The binder covered a largely helical surface of a phage DNA packaging protein from Peptoniphilaceae, where aromatic and aliphatic side chains lay among charged and polar ones. All structures and effects described here were predicted by computation, and no binding measurements contributed.

Target sequence: MTLEEVKNYLRVTYDDDDGYLTNLMQVAEDYLVAGVTDYLKKKENDHFKARAEIVKLVIIQNLYDERYMMGQALEMNYIVRSMITQLEYGDVNV

Starting minibinder sequence: SDEIKEIISYALINLAGIAKDKIKFIKKKGKKDGDEEEADKEIKKVIKKHAKAAKKIIKRLLNN

Structure prediction before any mutation:
Amino acid sequence: MTLEEVKNYLRVTYDDDDGYLTNLMQVAEDYLVAGVTDYLKKKENDHFKARAEIVKLVIIQNLYDERYMMGQALEMNYIVRSMITQLEYGDVNV
Amino acid sequence: SDEIKEIISYALINLAGIAKDKIKFIKKKGKKDGDEEEADKEIKKVIKKHAKAAKKIIKRLLNN
Repeated sequence: MTLEEVKNYLRVTYDDDDGYLTNLMQVAEDYLVAGVTDYLKKKENDHFKARAEIVKLVIIQNLYDERYMMGQALEMNYIVRSMITQLEYGDVNV
Repeated sequence: SDEIKEIISYALINLAGIAKDKIKFIKKKGKKDGDEEEADKEIKKVIKKHAKAAKKIIKRLLNN
């Protein structure tokens, strides 16, 4: 996952938040390390890695949008938790 | 600065939710398997990982 991929996902075209977004990328990784058993080992599998990258993008978007939508963010919390639970315990249907 | 405190609080609420969901699963499995002592050990591991992650997250967001 690169900063450019994150900026494209969020549709951010300016550079002012590059440091903040880089920090959020690290925070999203910390979420998965804490929430997914043996995440670093599981990440060696390409299919798991691809699923984890999608989850991290959602986490980054969730945290980035909190800056602009302070009162609305709690509902997005449950979406992030559900995705992490699926990553830990769920099967990929595709 | 007050914005960053709110963002940190939100990020830690998310992290706490992740830990809570994982603890709920571990407790349910321990009751089903009749091995609540092993479940308790796993819960302690989750709490320790959560505390480590919380410290990292605070540091990452304050250093921006």

The 64-residue binder began as the working design. Its first helix ran past target Tyr31, Asn62, Glu66 and Arg81 toward Tyr89, while its second lay against target Val27, Asp30 and Tyr31.

## Variant 1

Relative to the working design, Y10N with I57T lowered predicted affinity. Binder Tyr10, in the first helix, had hydrogen-bonded to target Asn62 and rested against Leu63, while binder Ile57, in the second, had covered target Val27, Asp30 and Tyr31. The variant could not be placed reliably on the target, possibly because both smaller, polar side chains offered less nonpolar surface.

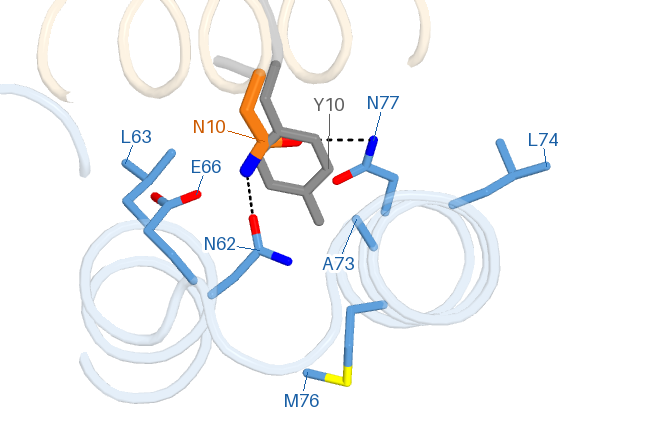
Y10N is shown near target Asn62, Leu63 and Glu66, with the old side chain gray, the new one orange and target residues blue. Throughout, dashed lines are the polar contacts of just the one model drawn; the description keeps to bonds found in a majority of the models.

## Variant 2

Y10L, A11Y, I13Y and N63I gave a binder predicted to be looser than the working design. No dependable binding mode emerged. Leucine could not supply the hydrogen bond from binder Tyr10, and tyrosine at position 11 may have crowded target Tyr31. Binder Ile13 and Asn63 had only grazed the target.

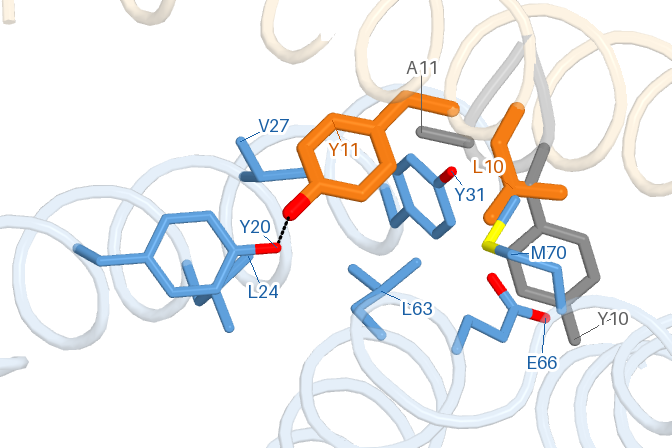
Y10L and A11Y are shown with target Val27, Tyr31, Leu63 and Glu66.

## Variant 3

The replacements E6R and N14L were computed to be strongly stabilizing for binding. In the first helix, Glu6 had leaned on target Met70, whereas Arg6 formed a salt bridge with target Glu66. Binder Leu14 gave up the asparagine's hydrogen bond to target Asn62, kept contact with Tyr31 and Asn77, and reached Val80. Better charge pairing and nonpolar burial were both plausible causes, although their shares could not be separated. This variant became the working design.

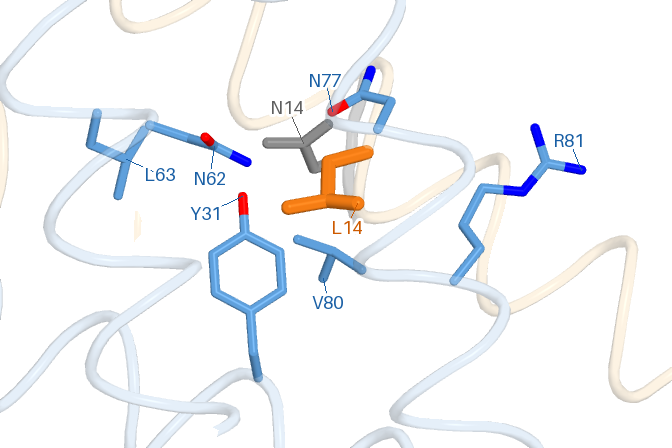
N14L is shown among target Tyr31, Asn62, Asn77 and Val80.

## Variant 4

With I13K, H50F and K56L, the modelled complex strengthened. In the second helix, Phe50 extended the histidine's contact with target Ala34 to Gly35, a patch whose minimal side chains may suit a flat, nonpolar ring. Binder Leu56 stayed against target Asp30, and binder Lys13 remained peripheral. The backbone of binder Arg60 also regained a hydrogen bond to target Asn23 that had been lost in variant 3. All three replacements were carried forward.

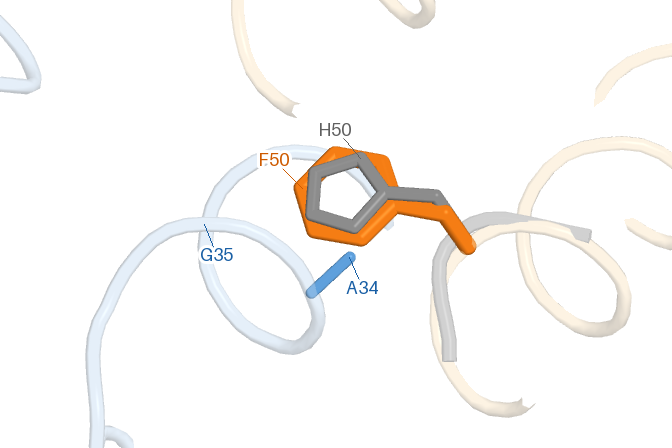
H50F is shown beside target Ala34 and Gly35.

## Variant 5

Modelling suggested that, upon A11V and G17D, the binder lost much of its affinity. Binder Val11 added packing against target Tyr31 and Leu63, and binder Asp17 traded glycine's backbone hydrogen bond to target Arg81 for a salt bridge, also bonding to Asn77. These contacts did not explain the loss, though either site may have had little room for a larger residue.

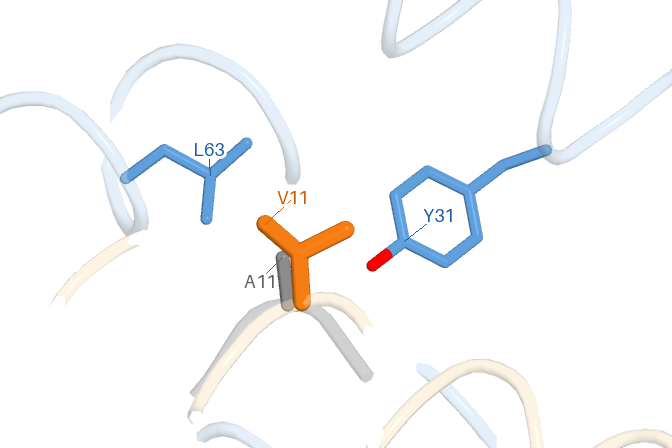
A11V is shown next to target Tyr31 and Leu63.

## Variant 6

Against the working design, R6P, F25E and R60Y sharply lowered predicted affinity. Binder Pro6 lost the arginine's bonds to target Glu66 and Arg67, and binder Tyr60 lost the salt bridge to target Asp30 and the hydrogen bond to Gln26. Binder Glu25 still met target Tyr89, but the binder as a whole shifted. Removing charge pairs from both helices probably contributed, and proline may also have distorted the first helix.

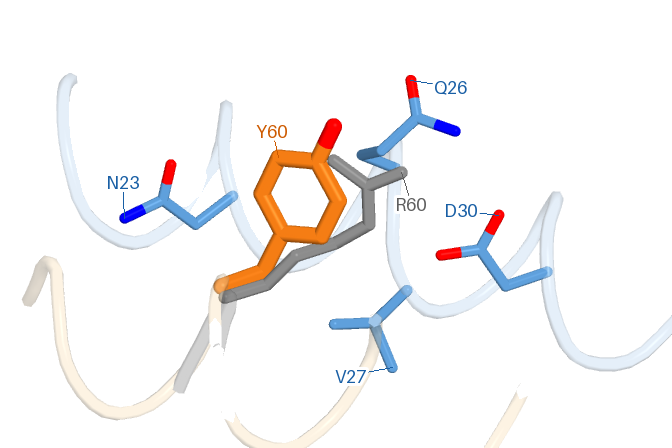
R60Y is shown with target Asn23, Gln26, Val27 and Asp30.

## Variant 7

Combining R6K, I7Q and F25M produced a binder expected to be looser than the working design. Binder Lys6 lay against target Met70, without arginine's salt bridge to Glu66 or its hydrogen bonds to the backbone of Glu66 and Arg67. This suggested that the branched guanidinium group mattered beyond its charge. Binder Gln7 kept target Arg67 but lost Glu66, while binder Met25 preserved the contact with target Tyr89.

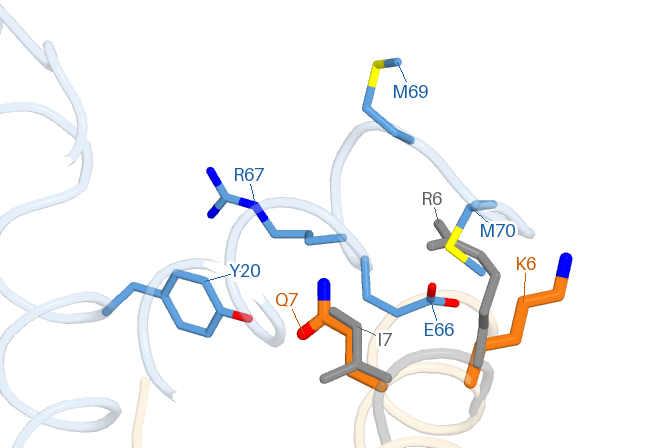
R6K and I7Q are shown near target Glu66, Arg67 and Met70.

## Variant 8

The pair Y10K and L14F was predicted to destabilize binding. Binder Lys10 still hydrogen-bonded to target Asn62 and added a salt bridge to Glu66. Binder Phe14 reached target Asn62 and Leu63 but left Val80. The new charge pair may not have compensated for losing the tyrosine ring or the fit of leucine.

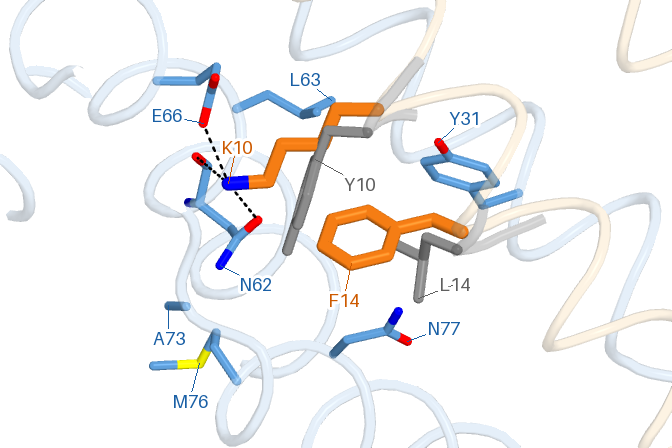
Y10K and L14F are shown with target Tyr31, Asn62, Leu63 and Glu66.

## Variant 9

Owing to A11L, G17D and L61V, the modelled complex weakened greatly. Binder Leu11 pressed against target Tyr31 and Leu63, binder Asp17 again paired with target Arg81, and the shorter Val61 in the second helix no longer reached target Val27. The resemblance to variant 5 suggested that enlarging position 11, position 17 or both was costly despite the added contacts.

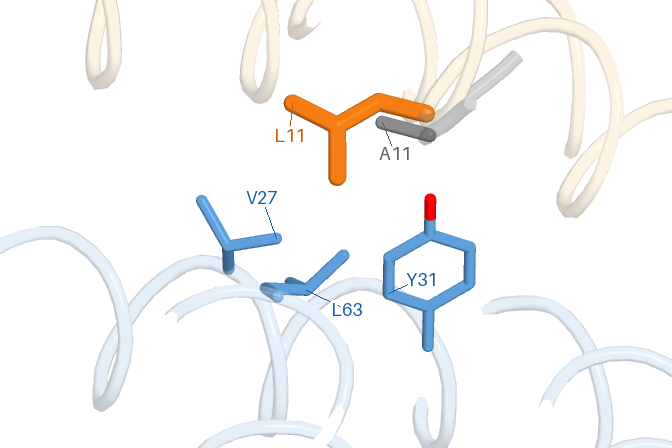
A11L is shown beside target Val27, Tyr31 and Leu63.

## Variant 10

Upon I7W, A11M, L12V and K22N, modelling indicated a large loss of affinity. The variant's position on the target was uncertain. Binder Lys22 had bonded to target Gly35, Thr37 and Glu88, an arrangement that a short, neutral asparagine was unlikely to reproduce. Added bulk at positions 7 and 11 may also have interfered, whereas binder Leu12 had hardly engaged the target.

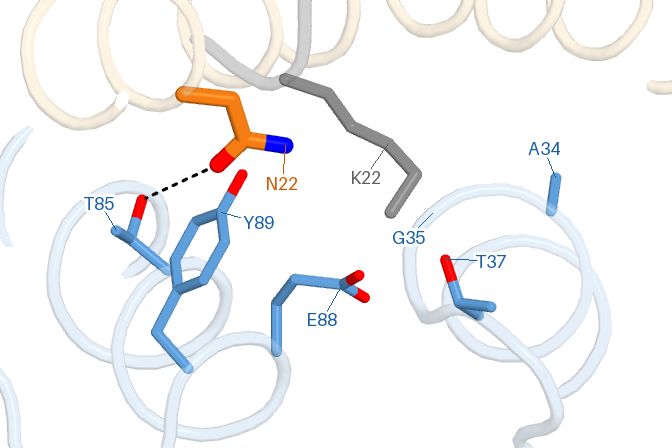
K22N is shown near target Gly35, Thr37 and Glu88.

## Variant 11

With the working design as the baseline, L14V, I18R, F25I and I57V lowered computed affinity. Binder Ile18 had rested on target Tyr31 and Ile84; arginine left Tyr31 while bonding to Gly35, Thr85 and Glu88. Binder Val57 lost target Asp30, and positions 14 and 25 kept their partners. The polar gains apparently did not offset thinner packing around target Tyr31.

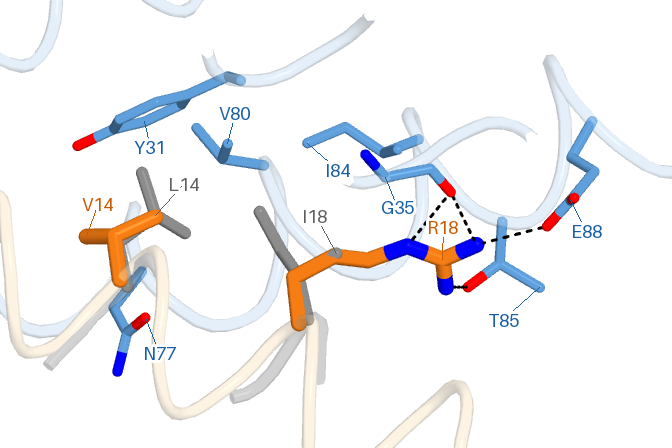
I18R and L14V are shown with target Tyr31, Val80, Ile84 and Glu88.

## Variant 12

K22N with I57L yielded a far looser binder in the prediction. Binder Asn22 kept a hydrogen bond to the backbone of target Gly35 but lost Thr37 and the salt bridge to Glu88. Binder Leu57 retained target Tyr31 but lost Val27 and Asp30. Because leucine and isoleucine are isomers, that change pointed to a role for side-chain shape, although either replacement could have driven the outcome.

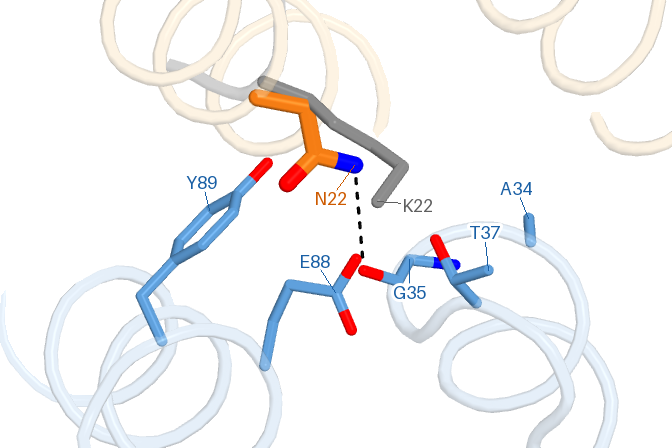
K22N is shown alongside target Ala34, Gly35, Thr37 and Glu88.

## Variant 13

The set F50Y, I57M and R60I was computed to be strongly destabilizing for binding. All three lay in the second helix, and no reliable complex was obtained. Isoleucine could not reproduce the side-chain bonds from binder Arg60 to target Gln26 and Asp30. The other replacements may have disturbed packing over target Val27 and Ala34.

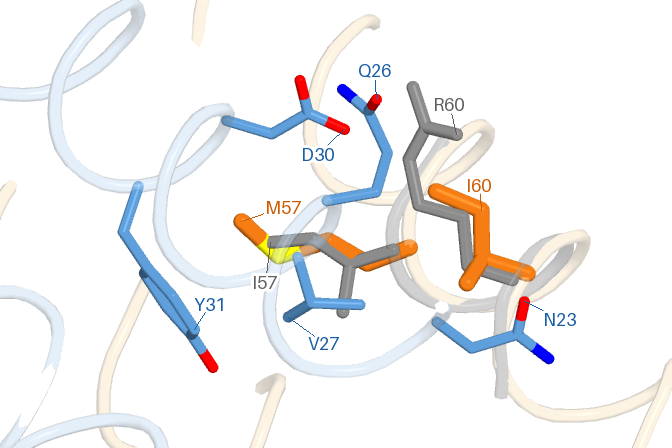
R60I and I57M are shown facing target Gln26, Val27, Asp30 and Tyr31.

## Variant 14

With R6K, I7Q, L15M and F50D, the predicted complex became much weaker. Its geometry was too uncertain to assign new contacts. The first two replacements had also accompanied a loss in variant 7. Here, aspartate additionally put a charge in place of the ring covering target Ala34 and Gly35, and methionine replaced a leucine that had met target Tyr31.

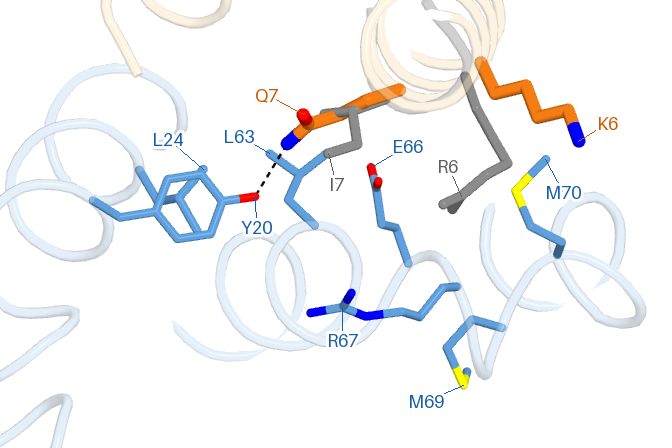
I7Q and R6K are shown with target Tyr20, Leu63, Glu66 and Arg67.

## Variant 15

Modelling suggested that, upon I7L, A19K, F25M and K49A, the binder gained affinity. Binder Leu7 kept the isoleucine's contacts with target Glu66 and Arg67 and also reached Tyr20 and Leu63. This broader nonpolar packing was a plausible source of the gain, though it was not tested alone. Binder Met25 stayed on target Tyr89, position 19 remained outside the interface, and binder Ala49 gave up a hydrogen bond to the backbone of target Val33. All four replacements entered the working design.

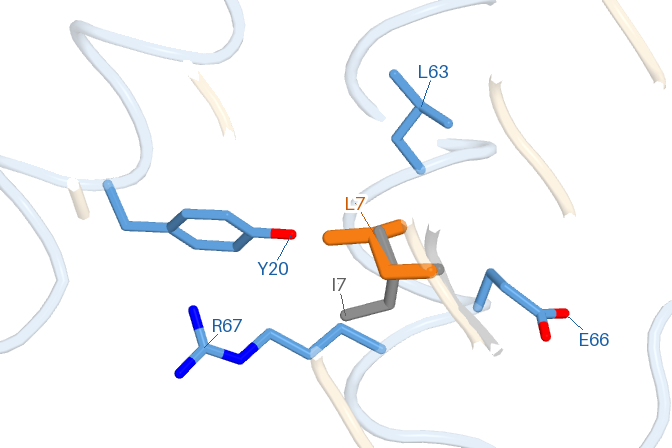
I7L is shown among target Tyr20, Leu63, Glu66 and Arg67.

## Variant 16

Relative to the working design, I4Q, L7Y, Y10L and M25F greatly lowered predicted affinity. Binder Tyr7 added hydrogen bonds to target Tyr20 and Leu63, but binder Leu10 abandoned target Asn62, Leu63 and Glu66 for Leu74. Binder Arg6 also lost its hydrogen bonds to the target backbone. Contacts at positions 4 and 25 changed little, so disruption around positions 6 to 10 seemed the likelier cause.

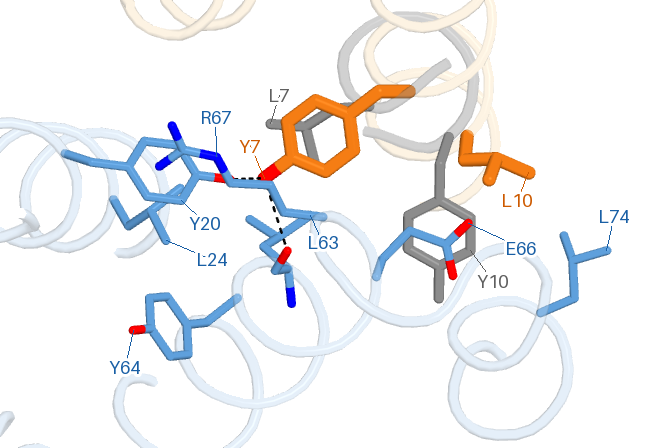
L7Y and Y10L are shown near target Tyr20, Leu63, Glu66 and Leu74.

## Variant 17

L15I, A49L and I57F gave a binder expected to be far looser than the working design. It had no trustworthy placement on the target. Binder Leu15 and Ile57 had both contacted target Tyr31, so altered branching at one and a bulky ring at the other may have spoiled a shared fit. Binder Ala49 had only brushed target Ala34.

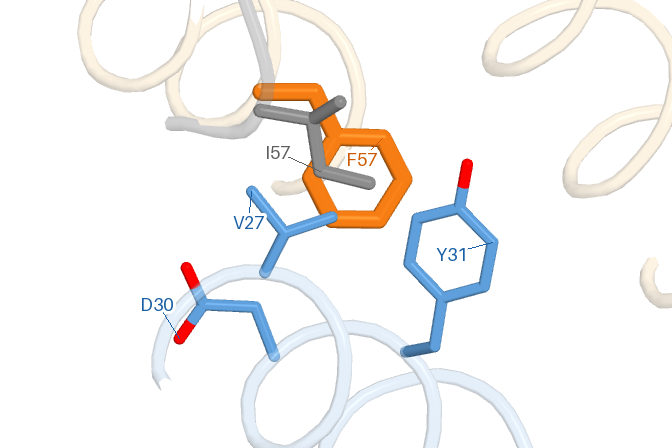
I57F is shown beside target Val27, Asp30 and Tyr31.

## Variant 18

The replacements L7F, L15V and L56R were predicted to destabilize binding severely. Binder Phe7 and Val15 kept their predecessors' partners, and binder Arg56 formed a salt bridge with target Asp30. However, binder Arg6 lost its bonds to target Glu66 and Arg67. As in variant 16, an aromatic ring at position 7 may have displaced the neighbouring arginine.

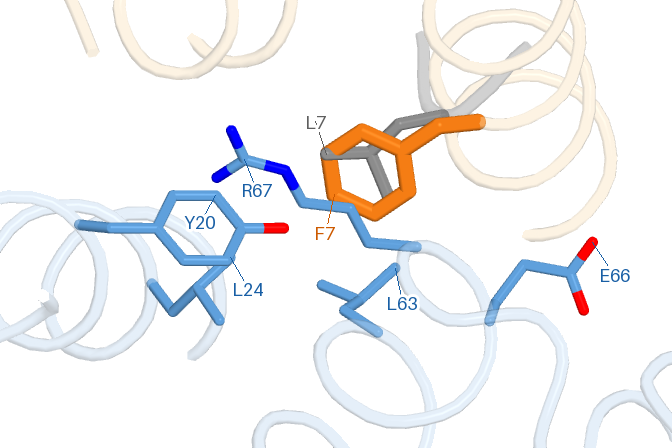
L7F is shown with target Tyr20, Leu63, Glu66 and Arg67.

## Variant 19

Owing to L14V, I18T and D21N, the modelled complex weakened greatly. Along the first helix, Val14 lost target Arg81, Thr18 lost target Tyr31, and neutral Asn21 gave up the salt bridge to target Arg81. Binder Arg6 again lost its bonds to target Glu66 and Arg67. Reduced packing and lost charge pairing probably both contributed.

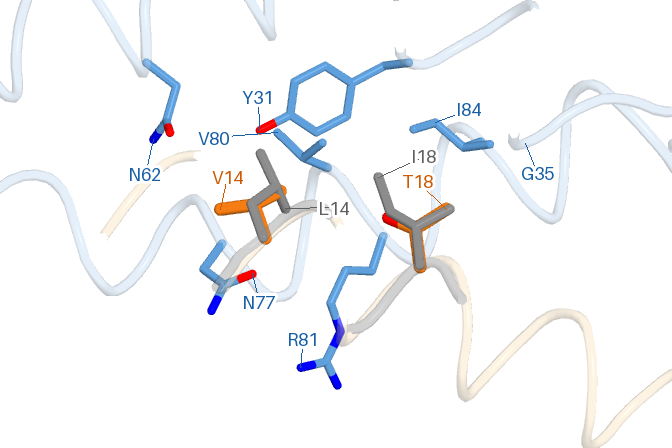
L14V and I18T are shown near target Tyr31, Val80, Arg81 and Ile84.

## The final design and the target's preferences

Variant 15 was the best design overall and was predicted to bind far better than the start. It carried E6R, I7L, I13K, N14L, A19K, F25M, K49A, H50F and K56L.

Final sequence: SDEIKRLISYALKLLAGIKKDKIKMIKKKGKKDGDEEEADKEIKKVIKAFAKAAKLIIKRLLNN

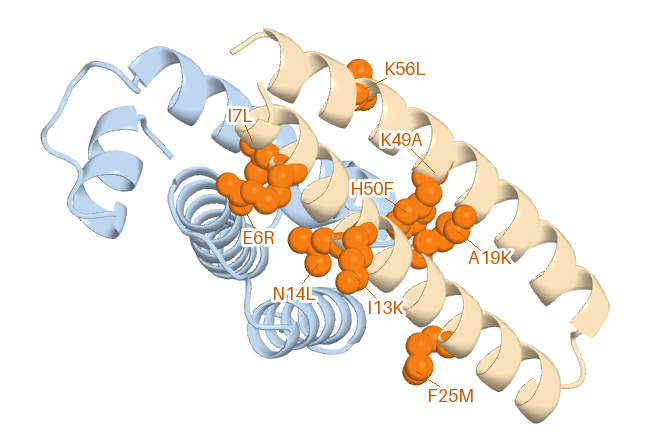
The final complex is shown with the target pale blue, the binder pale orange and side chains that differ from the start as orange spheres.

Because replacements were always made in groups, preferences at single positions remained inferences. The predictions favored an aliphatic core of binder Leu14, Leu15, Ile18 and Ile57 around target Tyr31. Flanking it, they favored binder Leu7 against target Tyr20 and Leu63, binder Tyr10 bonded to target Asn62, binder Phe50 over target Ala34 and Gly35, and binder Leu61 on target Val27. Position 25 reached target Tyr89 with every side chain tried.

Around this core, the predictions favored complementary charges, with binder Arg6, Asp21, Lys22 and Arg60 pairing with target Glu66, Arg81, Glu88 and Asp30, respectively. They disfavored variants that replaced those charged residues, enlarged binder Ala11 or Gly17, put an aromatic ring at position 7, removed binder Tyr10, or shortened or reshaped the aliphatic core, even when new hydrogen bonds or salt bridges formed.